# Side-chain changes in a minibinder against an SseB family protein

The target, an SseB family protein from a Gammaproteobacteria bacterium: MSTENSIDLNELLNQAHQGELEVDAFMSQFLQTQIFMPVTDPKDSDDSAPIGFQKSDKAVPLTLDTGEGFQVMILFSDPQQSKAFLQGFPEYTGGFIAEVPWMLERLGEGMGFSLNPNNENGIDFDPETVRQLLTLHQKQSQQS

The starting binder, of 64 residues: SLLAGVSREELRRFFREARRELRENPEERREIIEKYRRLFREMSGLGPEKAAAIFLFYLRNFRR

A model of the two together, with the target as the first chain:
Amino acid sequence: MSTENSIDLNELLNQAHQGELEVDAFMSQFLQTQIFMPVTDPKDSDDSAPIGFQKSDKAVPLTLDTGEGFQVMILFSDPQQSKAFLQGFPEYTGGFIAEVPWMLERLGEGMGFSLNPNNENGIDFDPETVRQLLTLHQKQSQQS
Amino acid sequence: SLLAGVSREELRRFFREARRELRENPEERREIIEKYRRLFREMSGLGPEKAAAIFLFYLRNFRR
């Protein structure tokens, strides 16, 4: 029953930065969007693996240390937004689109995320804000 | 370590100084950012694309 009425995350971010959107409205809508998650193609140093065995390798998300006592996962509103940043991280050749709530549940304990880093519309989310988003998502799911 | 030969404490001092100059000299923001971008590239030894991405990221995120 899902509709094609998707929220445009780039437009949502632009509205937030222009002061056209209250924080609660942003968080509620953000939970309904998708993000692009850059990942590595994990190198297997064992060249003796059978042909096709590489299918079990795990992709590794890009994380950076904030210097504030926590790490963040680096995320983008779409793959195009990632291109300038990833020029500095050529090993991150892969990626996939994920629902925001799914991404939030995959964050490590005490992590945040940085959405569109170094772009004008970028927003950082510390671990407390992640907890707030998860609480809001849980509340929304219970009201449905 | 994220940067070979540069300690976490050296990075914190570097970005603390950059932010102090930006705060004290708001009319010179662009010139100060370019100054510290060049100093970071030299200190870090990173290639230009990686240095630029990490510099801007840490300028925003190394607050204390």
């Amino acid at each position: 029953m899902s509709t094609e009425n998707s929220i445009d995350l780039n437009e949502l971010l632009n509205q937030a930065h222009q002061g056209e959107l209250e924080v609660d409205a942003f968080m509620s809508q953000f939970l309904q969007t998708q993000i692009f998650m850059p990942v590595t193609d994990p190198k297997d140093s064992d060249d003796s693996a059978p042909i096709g065995f590489q299918k079990s390798d795990k992709a590794v998300p890009l994380t950076l240390d904030t210097g504030e006592g926590f790490q963040v996962m680096i995320l983008f509103s779409d793959p195009q937004q990632s291109k300038a940043f990833l020029q500095g991280f050529p090993e991150y050749t892969g990626g996939f689109i994920a629902e925001v709530p799914w991404m939030l549940e995959r964050l490590g304990e005490g992590m945040g995320f940085s959405l569109n880093p170094n772009n004008e519309n970028g927003i950082d989310f510390d671990p407390e804000t992640v907890r707030q988003l998860l609480t809001l998502h849980q509340k929304q799911s219970q009201q449905s | 370590s994220l940067l070979a030969g540069v300690s976490r404490e050296e990075l914190r001092r570097f970005f603390r100084e950059a932010r102090r100059e930006l705060r004290e000299n708001p009319e010179e923001r662009r010139e100060i950012i370019e100054k510290y971008r060049r100093l970071f590239r030299e200190m870090s030894g990173l290639g230009p694309e990686k240095a630029a991405a990490i510099f801007l990221f840490y300028l925003r995120n190394f607050r204390r």

The binder's third helix lays Phe57 against the target's Leu64, Val72, Ile74, Ser114 and Pro117, while Lys50, Ala53 and Ile54 cover the target's Phe85, Gly88 and Phe89. Binder residues Arg8 and Arg60 form salt bridges with the target's Asp65 and Asp124. Hereafter, residues numbered 64 or higher belong to the target unless stated otherwise. However credible they seem, all structures and binding effects here are computed, not measured. Each variant is built on and compared with the incumbent, the best design so far.

1. Arginine in place of Leu39, in the second helix, gives a better predicted binder and becomes the incumbent. Neither side chain holds a target contact, so any effect is presumably indirect. Elsewhere, Leu2 reaches Phe89, and Phe62 reaches Phe70 and Val72.

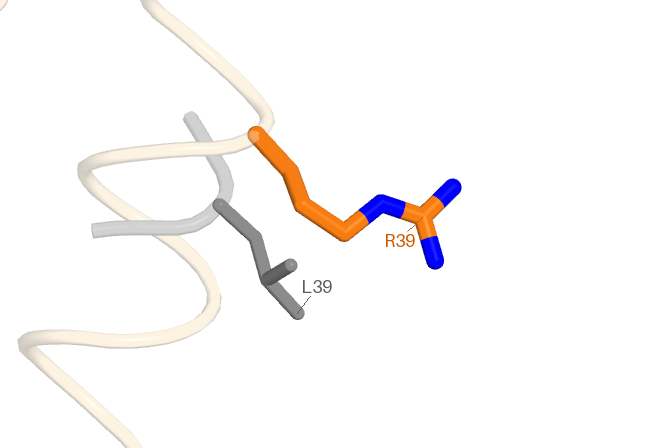
Arginine in place of Leu39, with no target residue close enough to draw; close-ups show old side chains gray, new ones orange and target residues blue. Only one of the repeated predictions is pictured each time, with dashes for its possible hydrogen bonds; the text follows the consensus of the predictions, so the two can differ.

2. With isoleucine in place of Leu2, methionine of Lys50, serine of Arg60 and histidine of Arg63, predicted affinity is far lower. No reliable complex emerges. Methionine cannot keep Lys50's salt bridge to Glu91, and serine may be too short for Arg60's hydrogen bonds to the Asn118 and Asn119 backbone.

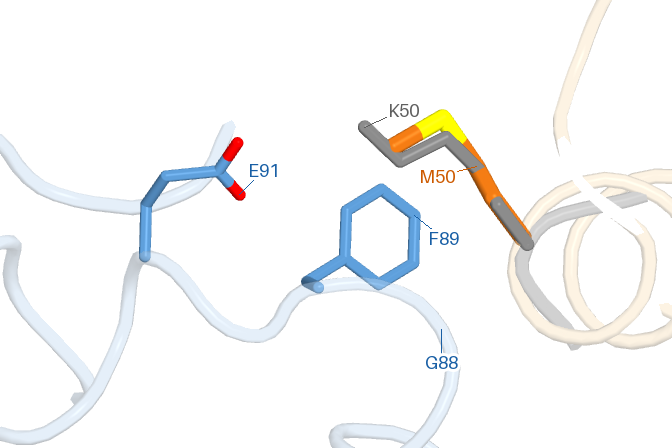
Methionine in place of Lys50, beside target Gly88, Phe89 and Glu91.

3. Methionine in place of Arg12, leucine of Glu49 and isoleucine of Arg60 are predicted to be severely damaging. The binder's placement becomes uncertain. Arg12 only grazed Gly67 and Glu49 rested on Gln87, so the clearest chemical loss is Arg60's hydrogen bonding, which isoleucine cannot supply.

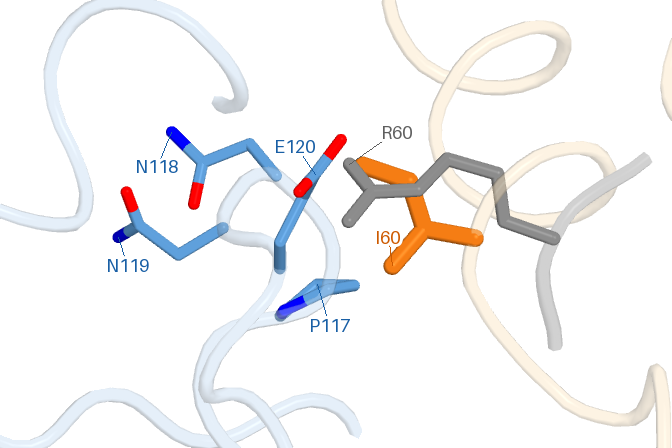
Isoleucine in place of Arg60, near target Pro117 to Glu120.

4. Threonine in place of Arg8, leucine of Lys50, histidine of Arg60 and tyrosine of Phe62 make a much poorer predicted binder. No dependable model results. The changes remove the charges that paired with Asp65 and Glu91 and add a hydroxyl to a ring nestled against Phe70 and Val72; any of these could contribute.

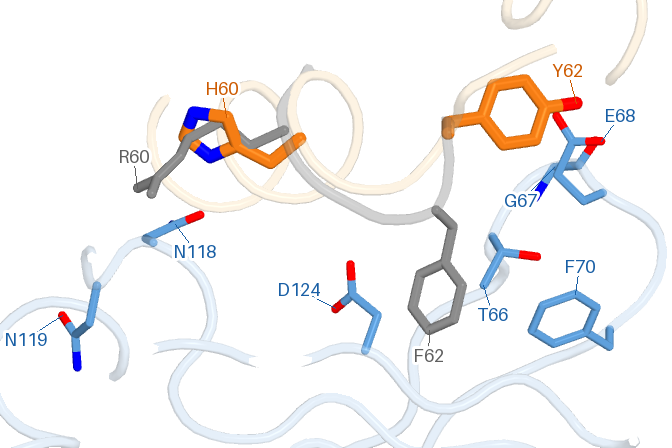
Tyrosine in place of Phe62 and histidine of Arg60, overlaid on the earlier pose near target Phe70, Asn118 and Asp124.

5. Lysine in place of Arg38, alanine of Glu49, asparagine of Lys50 and isoleucine of Arg60 are predicted to destabilize the complex greatly. Its geometry is again unresolved. Arg38 had no lasting contact, but the Glu91 salt bridge and Arg60's hydrogen bonds are both forfeited. Arg60 changes in variants 2 to 5, though never alone.

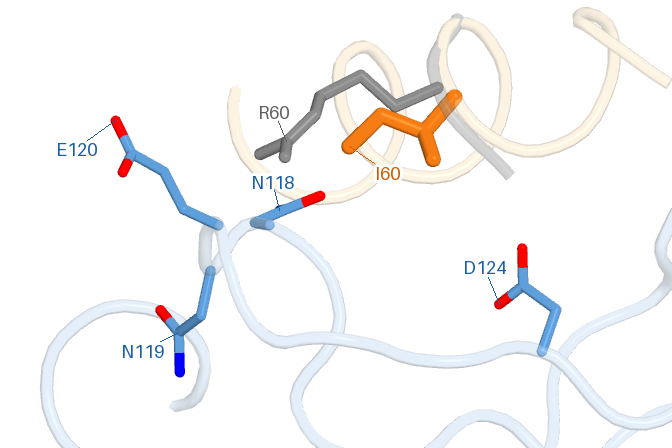
Isoleucine in place of Arg60, overlaid on the earlier pose near target Asn118, Asn119 and Asp124.

6. Predicted affinity is higher with arginine in place of Asn61 and methionine of Phe62, and both are carried forward. Asn61 hydrogen-bonded to Asp124, whereas arginine forms salt bridges with Glu68, Asp124 and Asp126. Met62 gives up the ring's extensive packing, and the binder shifts, bringing Arg60 to Ser114. Charge pairing with this acidic patch plausibly offsets the lost packing.

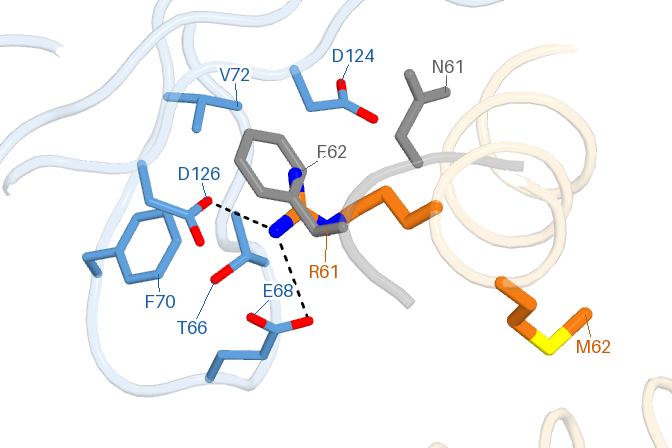
Methionine in place of Phe62 and arginine of Asn61, with the old binder overlaid on the new pose near target Glu68, Phe70, Asp124 and Asp126.

7. The variant with valine in place of Ala53, isoleucine of Tyr58 and glycine of Arg61 is inferior by the score. Valine adds contact with Phe89 as the binder shifts, but isoleucine lacks Tyr58's hydrogen bond to the Asp65 backbone. Glycine surrenders all three of Arg61's salt bridges, probably the greater cost.

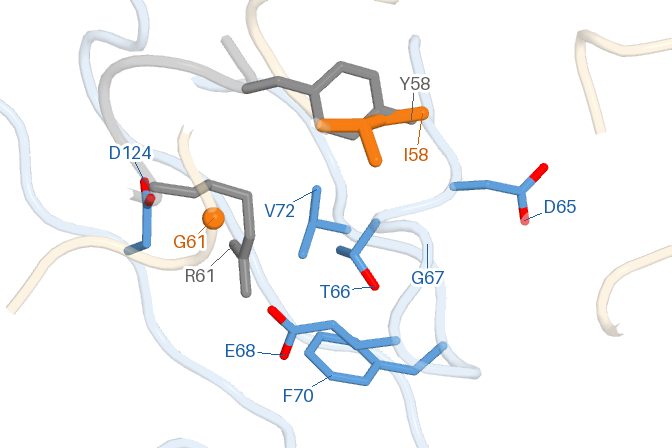
Glycine in place of Arg61 and isoleucine of Tyr58, near target Asp65, Glu68 and Asp124.

8. Arginine in place of Lys50 and valine of Ala53 leave predicted affinity far lower. The model cannot place the binder with confidence. Lys50 lay on Gly88 and Phe89, and Ala53 on Phe85; these contacts do not explain so large a response to modest changes.

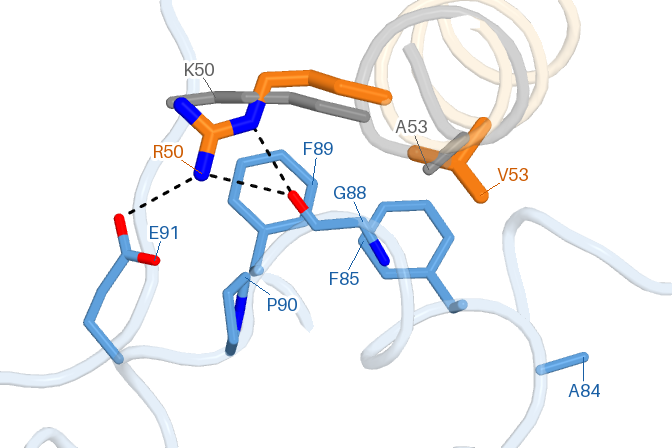
Arginine in place of Lys50 and valine of Ala53, near target Phe85, Gly88 and Phe89.

9. Serine in place of Glu49, phenylalanine of Ala53, leucine of Arg60 and asparagine of Arg61 yield a far poorer predicted binder. No convincing arrangement is found. Both arginines that paired with Asp124 are gone, along with Arg60's many backbone hydrogen bonds, and a ring at position 53 may crowd Phe85.

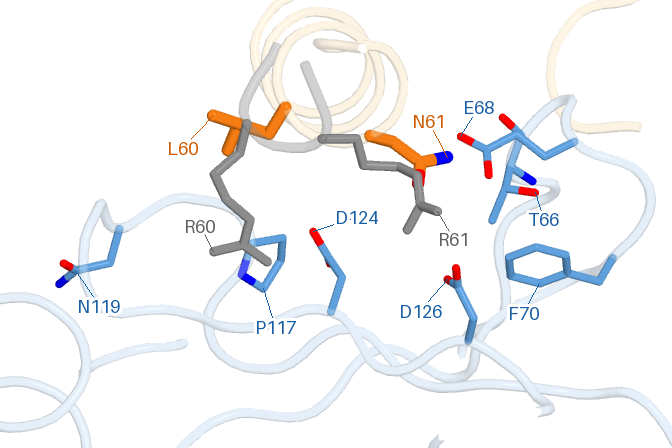
Leucine in place of Arg60 and asparagine of Arg61, overlaid on the earlier pose near target Glu68, Asp124 and Asp126.

10. Arginine in place of Glu28, histidine of Arg61 and phenylalanine of Met62 are together predicted to be damaging. Position 28 stays off the interface, and Phe62 gains contact with Gly67. Histidine offers a hydrogen bond to Asp124 where arginine bridged three carboxylates, suggesting that charge and reach matter here.

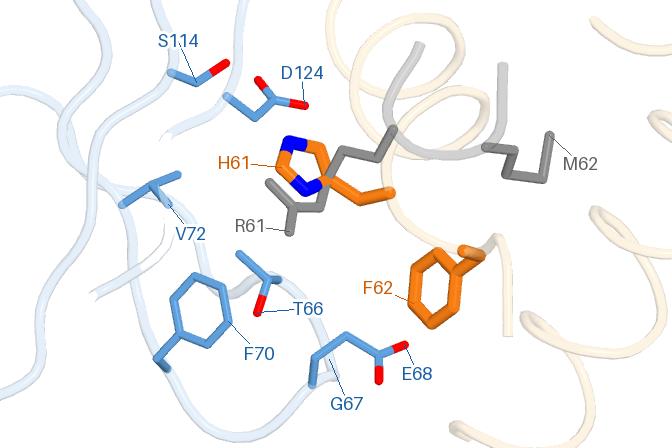
Histidine in place of Arg61 and phenylalanine of Met62, near target Gly67, Glu68 and Asp124.

11. With methionine in place of Phe57 and histidine of Arg61, the design is markedly inferior by the score. Methionine keeps Leu64, Ser114 and Pro117 and adds a backbone hydrogen bond, but loses Val72, Ile74 and Phe85. It seems to fill this hydrophobic pocket less fully than a ring. Histidine again forms no salt bridges, so the cost may be shared.

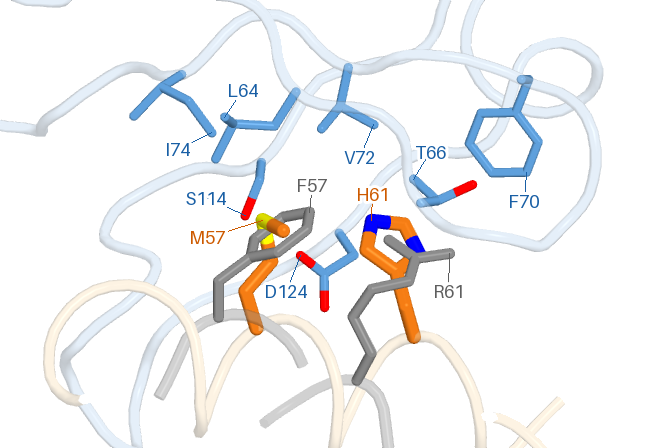
Methionine in place of Phe57 and histidine of Arg61, near target Leu64, Val72, Ile74 and Asp124.

12. Arginine in place of Lys50, valine of Ala53 and glutamate of Leu56 are predicted to stabilize the complex, giving a new incumbent. Arg50 retains lysine's packing while adding a hydrogen bond to the Gly88 backbone and a salt bridge to Glu91. Val53 stays on Phe85, and the backbones of Val53 and Phe57 now hydrogen-bond to Asn118. Only Glu56 distinguishes this from variant 8, so it is decisive in this combination. Its contacts do not show why, since it rests on Asn118 as leucine did.

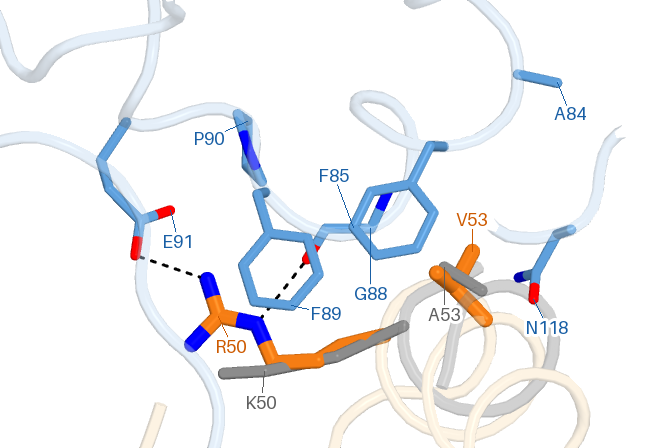
Arginine in place of Lys50 and valine of Ala53, near target Phe85, Gly88, Glu91 and Asn118.

13. Glutamate in place of Arg41, alanine of Tyr58, proline of Arg60 and phenylalanine of Met62 prove superior by the score, and all are retained. Position 41 remains out of contact, while positions 58 and 60 give up their hydrogen bonds to the Asp65 and Asn118 backbones. Arg60 is thus dispensable in this setting. Where methionine only brushed the Thr66 to Glu68 loop, Phe62 lies against it and makes backbone hydrogen bonds to Thr66 and Glu68; Arg63's backbone also bonds to Glu68. Proline may help by stiffening the binder's tail, although no change is isolated.

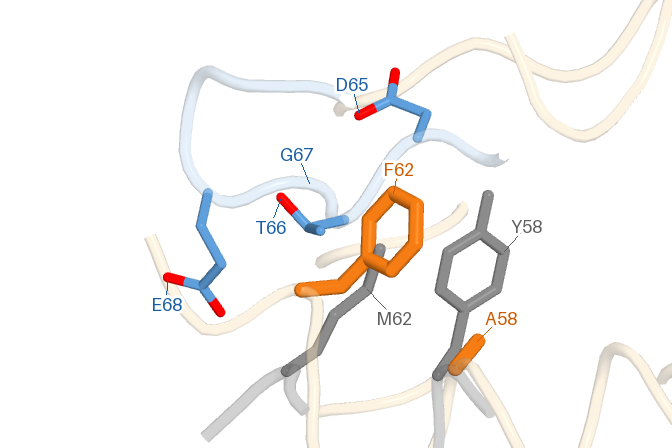
Phenylalanine in place of Met62 and alanine of Tyr58, beside target Asp65 to Glu68.

14. Predicted affinity is much lower with glutamate in place of Leu2, phenylalanine of Arg50, threonine of Arg61 and glutamine of the binder's Arg64. No trustworthy complex is obtained. The salt bridges to Glu91 and Asp124 cannot survive, and a charge replaces the leucine that touched the target's Leu64.

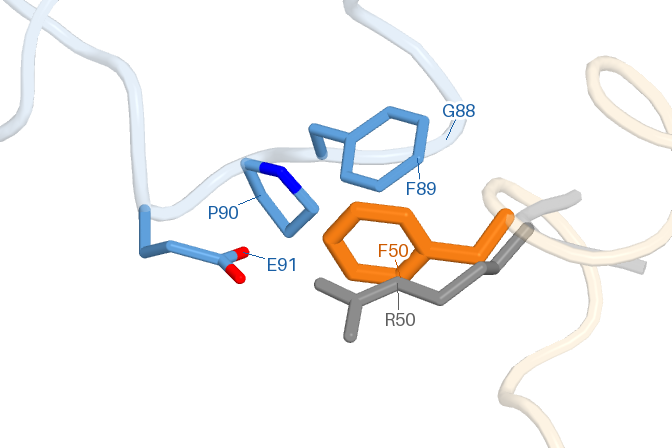
Phenylalanine in place of Arg50, overlaid on the earlier pose near target Gly88 to Glu91.

15. Methionine in place of both Phe57 and Phe62 is predicted to be highly damaging. The binding mode is left undefined. One ring filled the hydrophobic pocket and the other covered Thr66 and Gly67. Because earlier incumbents carried Met62, position 57 is the likelier cause.

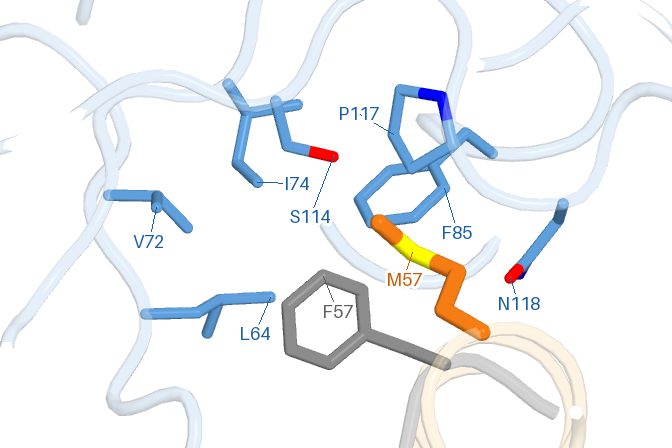
Methionine in place of Phe57, overlaid on the earlier pose near target Leu64, Val72, Ile74 and Phe85.

16. Aspartate in place of Phe62 makes a poorer predicted binder. It keeps the Gly67 contact and the backbone bond to Glu68, but loses both packing and hydrogen bonding at Thr66. Arg63 also releases Glu68, and new hydrogen bonds from Arg61 and the binder's Arg64 apparently do not compensate. A small acid probably suits this acidic loop poorly.

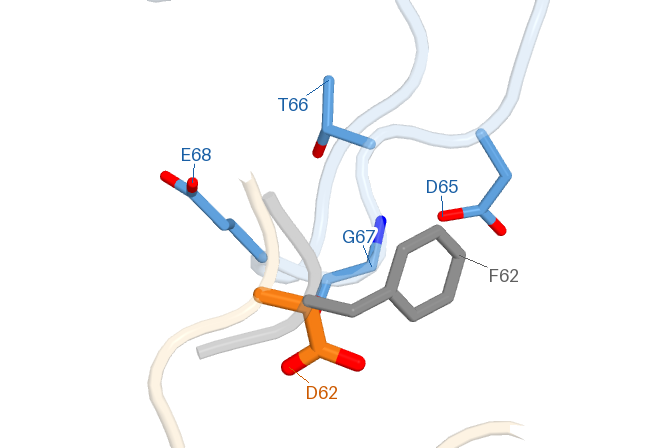
Aspartate in place of Phe62, beside target Asp65 to Glu68.

Variant 13 is the best overall, a far better predicted binder than the start, with a confidently modelled interface: SLLAGVSREELRRFFREARRELRENPEERREIIEKYRRRFEEMSGLGPERAAVIFEFALPRFRR

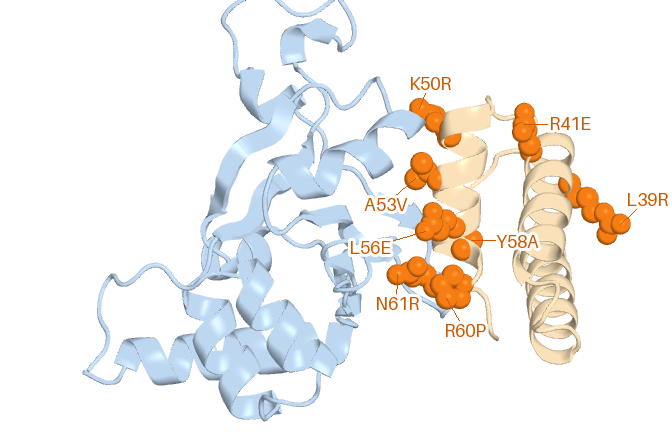
The final complex, with the target pale blue, the binder pale orange and side chains that differ from the start as orange spheres.

The predictions favor a hydrophobic core with positive charges around it. Phenylalanine at binder position 57 fills the pocket of target Leu64, Val72, Ile74, Phe85 and Pro117, while Val53 and Ile54 cover Phe85 and Phe89. Arginines at binder positions 8, 50 and 61 pair with target Asp65, Glu91 and Asp124. Arg50 and Val53 are favored together only with Glu56, beside the target's Asn118. Phenylalanine at position 62 suits the target's Thr66 to Glu68 loop, whereas positions 58 and 60 need no direct contact in the final arrangement. The choices to avoid are aspartate at 62 and, on evidence from combined changes only, methionine at 57 and loss of positive charge at 50 or 61.